Mutating a nanobody against SAICAR synthase

The target is phosphoribosylaminoimidazole-succinocarboxamide (SAICAR) synthase from Hahella chejuensis, an enzyme of purine biosynthesis.

Target sequence: MQKLEELYSGKAKSIFKTDDADLFVMEFRDDTSAFDGVKKAKLSRKGEVNNKFNAFIMSKLAEAGVPVHFVRLLSERESLVKRLQMIPVECVVRNVAAGSLCRRLGVREGMVLTPPTYELFLKNDELHDPMINEHHARAFGWATDAQLEEMKALTFKVNDILKALFDAAGMTLVDYKLEFGLIDGKVTLGDEFSPDGCRIWDKATGEKMDKDRFRQDLGDVIEYYEEVGRRLGVQF

Starting nanobody sequence: QVQLVESGGALVQPGGSLRLSCAASGFYYIPTYMRWYRQAPGKEREWVAGMIVIIGITSYEDSVKGRFTISRDDARNTVYLQMNSLKPEDTAVYYCNVYARRNYWGQGTQVTVSS

Co-folded model of the target and the binder:
Amino acid sequence: MQKLEELYSGKAKSIFKTDDADLFVMEFRDDTSAFDGVKKAKLSRKGEVNNKFNAFIMSKLAEAGVPVHFVRLLSERESLVKRLQMIPVECVVRNVAAGSLCRRLGVREGMVLTPPTYELFLKNDELHDPMINEHHARAFGWATDAQLEEMKALTFKVNDILKALFDAAGMTLVDYKLEFGLIDGKVTLGDEFSPDGCRIWDKATGEKMDKDRFRQDLGDVIEYYEEVGRRLGVQF
Amino acid sequence: QVQLVESGGALVQPGGSLRLSCAASGFYYIPTYMRWYRQAPGKEREWVAGMIVIIGITSYEDSVKGRFTISRDDARNTVYLQMNSLKPEDTAVYYCNVYARRNYWGQGTQVTVSS
Repeated sequence: MQKLEELYSGKAKSIFKTDDADLFVMEFRDDTSAFDGVKKAKLSRKGEVNNKFNAFIMSKLAEAGVPVHFVRLLSERESLVKRLQMIPVECVVRNVAAGSLCRRLGVREGMVLTPPTYELFLKNDELHDPMINEHHARAFGWATDAQLEEMKALTFKVNDILKALFDAAGMTLVDYKLEFGLIDGKVTLGDEFSPDGCRIWDKATGEKMDKDRFRQDLGDVIEYYEEVGRRLGVQF
Repeated sequence: QVQLVESGGALVQPGGSLRLSCAASGFYYIPTYMRWYRQAPGKEREWVAGMIVIIGITSYEDSVKGRFTISRDDARNTVYLQMNSLKPEDTAVYYCNVYARRNYWGQGTQVTVSS
């Protein structure tokens, strides 16, 4: 398997073609951004930490029957993934109120959500990923009814698995986002799962252990990413 | 990187046919829309035909309905515009447009319909 030219360069990851048309190399970079690109930095070792974190999480999800694009680690910063035709709808589950939900709905951070909420966002750079609902996605053809139902089912299945995994390791999985794509019409989990894309709090202290440390200038960003991984059993 | 390369523009007689092609490559996200626009001299660019990619629904500007057909070759990631019963008013530069998180435009291909 041979890495070829770069196909896509995102905010924090690069995607490369391979000599197998069904496989890509995902490179995890140190680039970090928040607030739609207004706050930016390079955080040493973030790429390596997130690559290994993602490999661990995707492997756990695959073992539990979630279709994932992840195949294997390739290097400190690279993973082999299956080619997906990415669906432009981001799926978010929130177990505890945090982030933009609090400002949008006027609720306090830390409010436990029973039942958890499910939100959709359109992946649209010009519109800054606006919040949508299932009716918008159907009406504008961003996904089929069947795809939306499967994405929701898989997102909540991920919640059941990971909420328990984090809880057993002394952490609260507050919220997270997932992106899905298609392999031969089958809805498959893509992108990544790392502390860049979720909120994780220490159960005992409430300490933030995720990208909110970058957003809020709390320091020790990558050290806390590593601590999250260490508690889960990630090998760095 | 995303690349869009149009081809097939030509000089044709009224009543003739052309097939335009747009070879699209470098997409990581599924294109949401694949569209054709055209721009006649001194006029604004106007939408001609479009496809909602995931569900395959096509739509057309009123003046081209029944004459133009948009289609796609998924294996080659190429979108086509079959233009039949061409009229002088179809004379324009035709642009391929693909939307996948942001808009991408081709360079355009000239179609001229005249006697």

The site includes the target's strand residues Leu7, Tyr8 and Glu179, a loop from Leu84 to Pro88, and stretches around Asp125 and Trp142. Numbering runs sequentially along each chain, and every mutation is in the nanobody. However plausible, the structures and binding effects described here are computed, not measured.

1. What happens with tryptophan in place of both Phe27 and Tyr28 in CDR1? The variant is a poorer predicted binder than the starting design and has no reliable pose. Phe27 makes no steady contact, but Tyr28 nestles against the target's Leu7, Tyr8, Ile15, Phe24 and Met86. A larger ring may not fit there, though either mutation could be responsible.

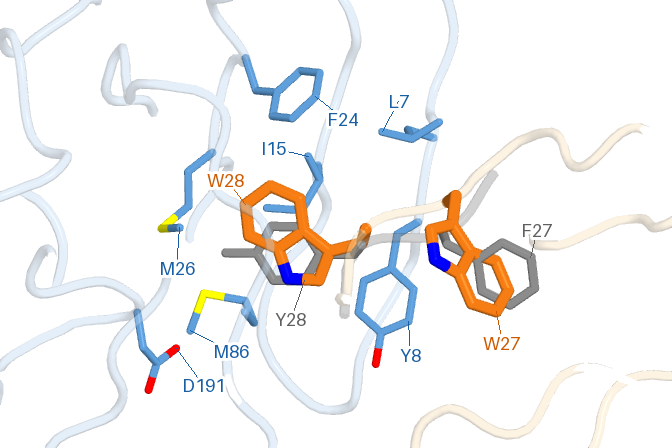
Tryptophans at 27 and 28 near the target's Leu7, Tyr8 and Phe24, with old side chains gray, new ones orange and target residues blue. The close-ups each come from a single predicted structure, whose polar contacts are dashed; some don't hold up in repeat predictions, and the text doesn't count them.

2. How does leucine fare in place of both Tyr29 and Ile30 in CDR1? Predicted binding is far weaker, and the placement becomes uncertain. Tyr29 rests on the target's Tyr8 and Met86 and hydrogen-bonds to Glu179, while Ile30 lies against Gln85, Met86, Ile87 and Leu182. Hydrophobic character alone seems insufficient for this pair.

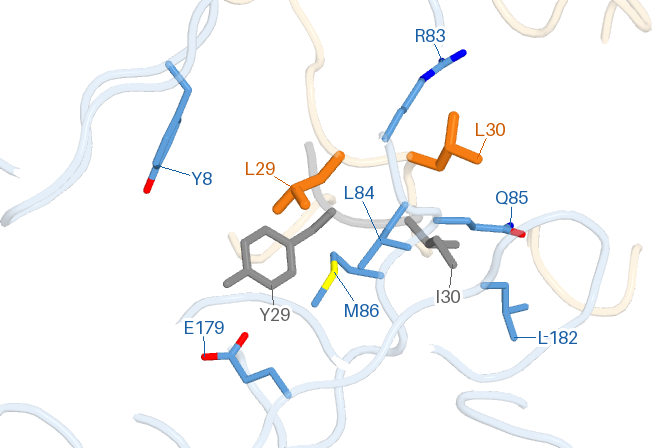
Leucines at 29 and 30 near the target's Tyr8, Met86 and Leu182.

3. What about glycine in place of Tyr29? It is predicted to bind much more weakly, with no dependable pose. Glycine has no side chain to cover the target's Tyr8 and Met86 or reach Glu179, and it may also loosen the loop.

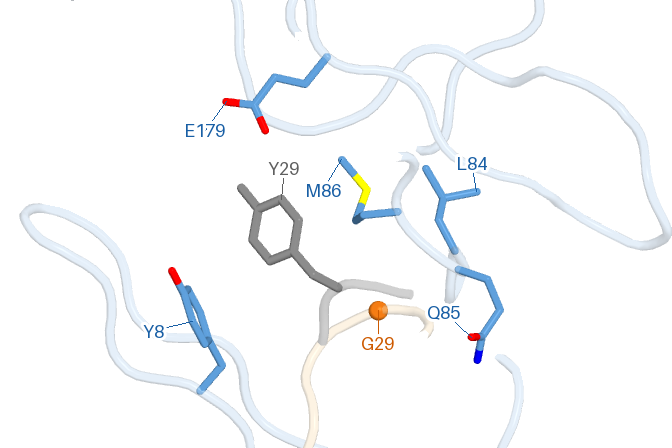
Glycine at 29, laid onto the earlier pose, with the target's Tyr8, Met86 and Glu179.

4. What follows from valine in place of Gly26 and aspartate in place of Tyr29? The variant underperforms badly in silico and cannot be placed with confidence. Gly26, in CDR1, only grazes the target's Leu7. Aspartate removes the ring and would bring negative charge near the target's Glu179, a likely cause, although valine's effect is not separated.

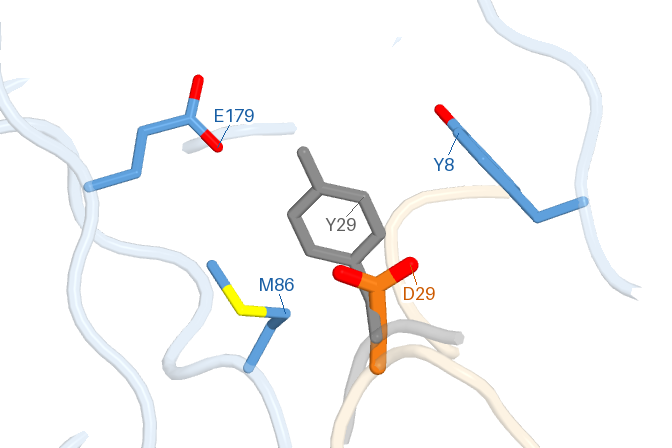
Aspartate at 29 with the target's Tyr8, Met86 and Glu179.

5. What is the effect of lysine in place of Ile30 and glycine in place of Arg102 in CDR3? This is expected to be a much weaker binder, and its pose is unresolved. Lysine would bring charge to the target's nonpolar Ile87 and Leu182, while glycine cannot keep Arg102's salt bridge to the target's Asp125. Either could be costly.

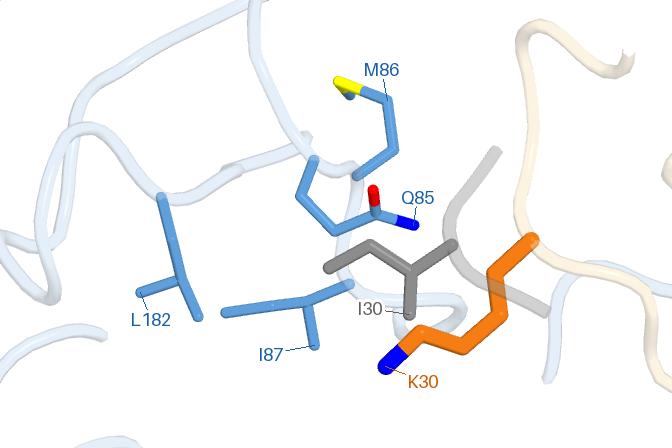
Lysine at 30 with the target's Met86, Ile87 and Leu182.

6. What does glycine in place of Arg101 in CDR3 do? Predicted binding is about the same, so the starting design remains the running best. Arginine hydrogen-bonds to the target's Tyr8 and forms a salt bridge with Asp125, but also presses against the like-charged Lys123. Glycine merely brushes Asp125's neighbor Asn124. Perhaps the lost attractions and the relieved repulsion cancel.

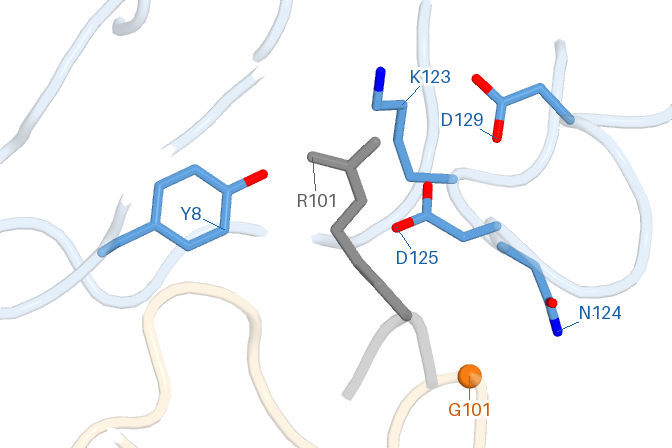
Glycine at 101 with the target's Tyr8, Lys123 and Asp125.

7. How does serine do in place of Tyr29? It is a far poorer predicted binder, lacking a trustworthy pose. Serine keeps a hydroxyl, but is probably too short to reach the target's Glu179 or cover Tyr8 and Met86.

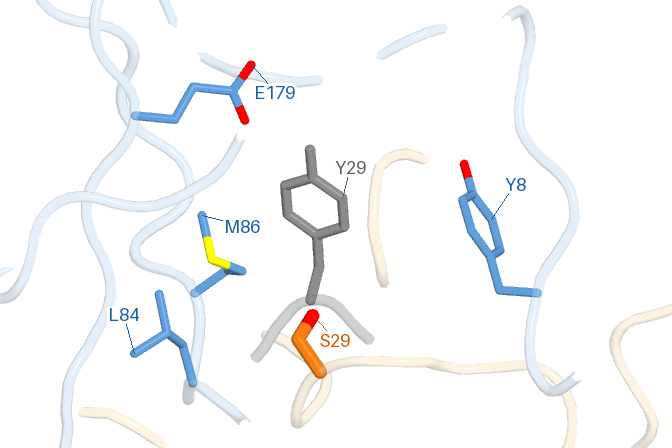
Serine at 29 with the target's Tyr8, Met86 and Glu179.

8. What comes of glutamate in place of Tyr33 in CDR1 and isoleucine in place of Arg101? The variant outperforms the starting design in silico and becomes the running best. Glu33 makes no steady contact, giving up a hydrogen bond to the target's Trp142. Ile101 keeps the backbone hydrogen bond to the target's Asp125 and settles against Tyr8, Pro88 and Lys123. Packing without charge repulsion may explain the gain, but neither mutation is tested alone.

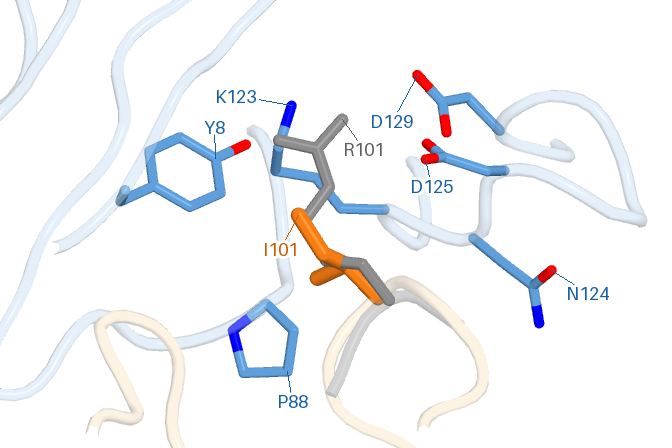
Isoleucine at 101 with the target's Tyr8, Pro88, Lys123 and Asp125.

9. What results from glycine in place of Tyr28 and tyrosine in place of Ile30? Predicted binding is much weaker than for the running best, and no convincing pose emerges. Both original residues hydrogen-bond through their backbones to the target's Met86. Glycine would vacate the hydrophobic patch around Leu7 and Phe24, and tyrosine may crowd Gln85 and Ile87.

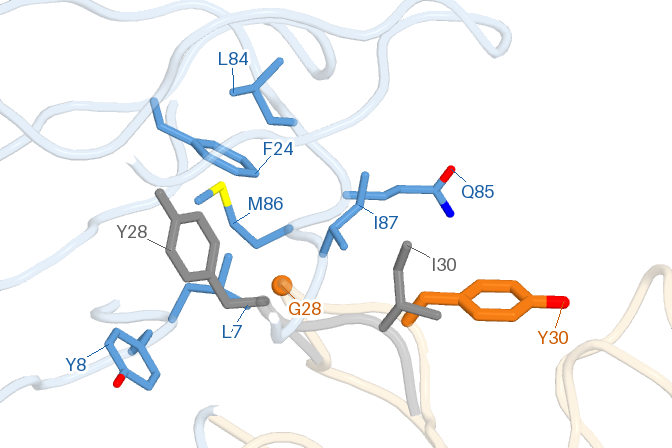
Glycine at 28 and tyrosine at 30, laid onto the earlier pose, near the target's Leu7, Phe24 and Met86.

10. What happens with leucine in place of Tyr29 and phenylalanine in place of Tyr99 in CDR3? The pair is predicted to bind far more weakly, with an uncertain pose. Tyr29 now also touches the target's Ile87, Pro88 and Lys123, a surface leucine probably cannot span. Phenylalanine lacks Tyr99's hydroxyl for bonding to the target's Asn124. This trial cannot apportion the loss.

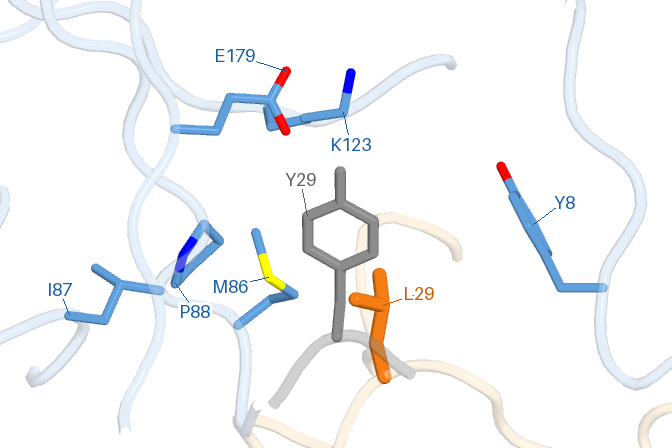
Leucine at 29 with the target's Tyr8, Met86 and Pro88.

11. And phenylalanine in place of Tyr99 alone? It is a better predicted binder and becomes the running best. The ring still lies against the target's Asn124 without the hydrogen bond, which may not have repaid the cost of taking a hydroxyl out of water. This points to Leu29 as the problem in trial 10.

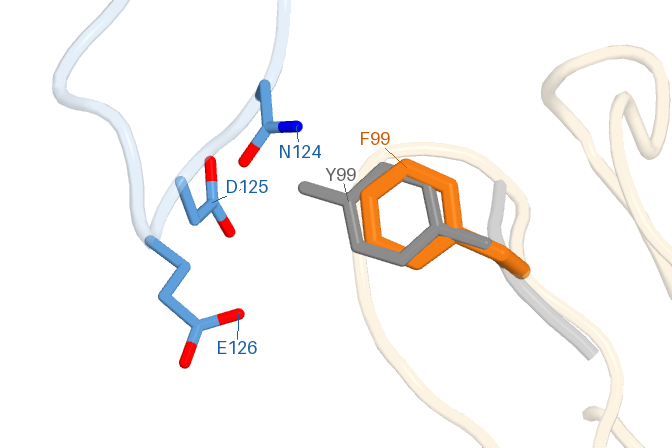
Phenylalanine at 99 with the target's Asn124, Asp125 and Glu126.

12. What does lysine in place of Tyr29 bring? It is expected to be a far weaker binder, with no reliable placement. Lysine could in principle pair with the target's Glu179, but it lacks a flat face for Tyr8 and Pro88 and might repel Lys123.

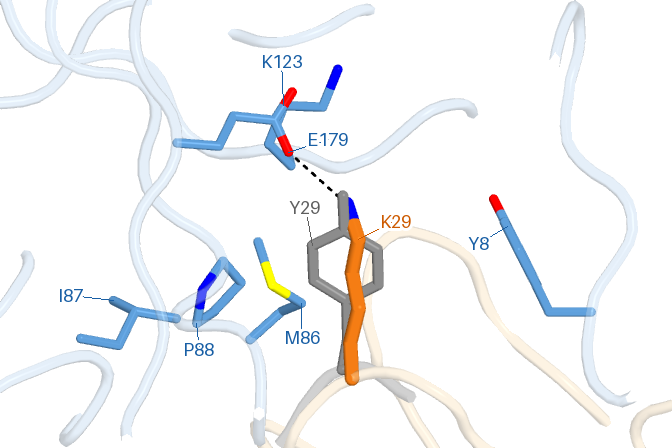
Lysine at 29 with the target's Tyr8, Lys123 and Glu179.

13. What about tryptophan in place of Tyr29 and serine in place of Ile57 in CDR2? Predicted binding is stronger, and both mutations join the running best. Trp29 keeps tyrosine's packing partners and hydrogen-bonds to the target's Tyr8 instead of Glu179. Elsewhere, the nanobody's Ile30, Ile54 and Ile55 gain contact with the target's Leu182, Ala143 and Gly141, respectively, while CDR3 loses contacts with Tyr8, Ser9 and Pro88. Neither residue at 57 steadily touches the target, so the broader ring is the likelier, though unproven, cause.

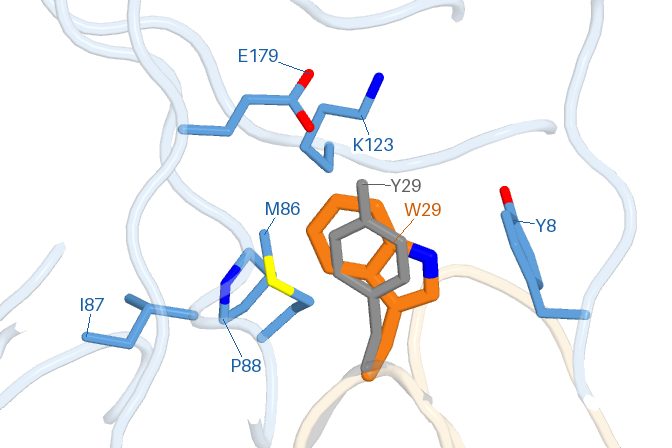
Tryptophan at 29 with the target's Tyr8, Met86, Pro88 and Glu179.

14. What follows from tyrosine in place of Ile101 and leucine in place of Arg102? The variant underperforms the running best by a wide margin in silico. Tyr101 adds packing on the target's Asn124 and Asp125, but Leu102 touches Asp125 without a salt bridge, and the nanobody's Ile55 leaves the target's Gly141. The lost charge pairing may be responsible, as may tyrosine's bulk.

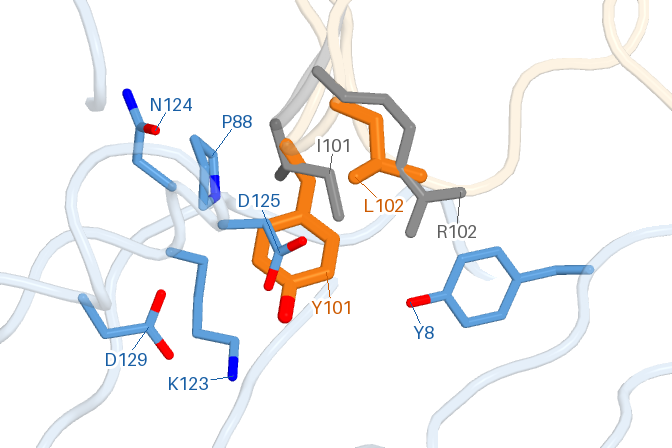
Tyrosine at 101 and leucine at 102 near the target's Tyr8, Lys123 and Asp125.

15. How does asparagine fare in place of Ile30? It is predicted to bind much more weakly. It keeps the backbone hydrogen bond to the target's Met86 and adds a hydrogen bond to Gln85, but stops packing on Met86, Ile87 and Leu182. The nanobody's Ile101 also loses the target's Tyr8. A polar amide seems ill suited to this largely nonpolar spot.

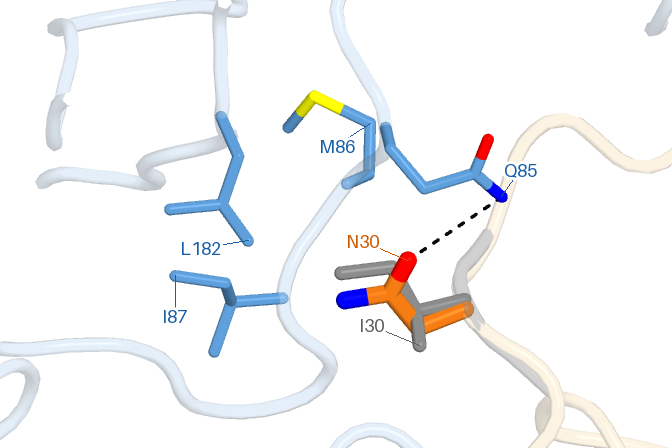
Asparagine at 30 with the target's Gln85, Ile87 and Leu182.

16. What is the effect of methionine in place of Ile30 and serine in place of Asn103 in CDR3? Predicted binding is essentially unchanged, and the running best stands. Ser103 only skims the target's Glu126, to which asparagine hydrogen-bonds. Methionine keeps the backbone bond to the target's Met86 but gives up the same packing as Asn30, so contacts alone do not explain their difference. Its nonpolar character may matter, or serine may compensate.

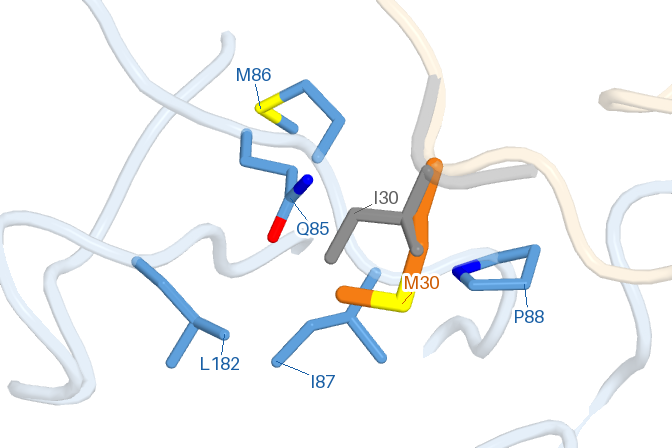
Methionine at 30 with the target's Gln85, Met86 and Ile87.

The best design overall comes from trial 13 and carries Trp29, Glu33, Ser57, Phe99 and Ile101. It is a far better predicted binder than the starting design, with a moderately confident interface.

Final sequence: QVQLVESGGALVQPGGSLRLSCAASGFYWIPTEMRWYRQAPGKEREWVAGMIVIIGSTSYEDSVKGRFTISRDDARNTVYLQMNSLKPEDTAVYYCNVFAIRNYWGQGTQVTVSS

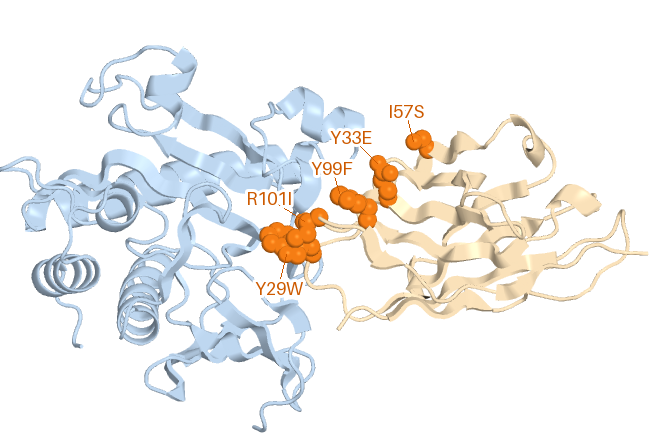
The final complex, with the target pale blue, the nanobody pale orange and side chains that differ from the start as orange spheres.

The predictions favor an interface built on CDR1. Position 29 calls for a large aromatic ring against the target's Tyr8, Met86 and Pro88, and small, aliphatic or charged replacements are best avoided. Tyrosine at 28 suits the target's Leu7 and Phe24 patch, though it is only ever changed alongside another residue. Position 30 favors isoleucine, or possibly methionine, over a polar side chain, with its backbone bonded to the target's Met86.

In CDR3, the predictions favor phenylalanine at 99 against the target's Asn124 and, less certainly, isoleucine at 101 beside Lys123 and arginine at 102 paired with Asp125. Arginine at 101 appears dispensable, as do the side-chain hydrogen bonds of the nanobody's Tyr33, Tyr99 and Asn103. Above all, avoid trading CDR1's aromatic and nonpolar packing for a polar contact.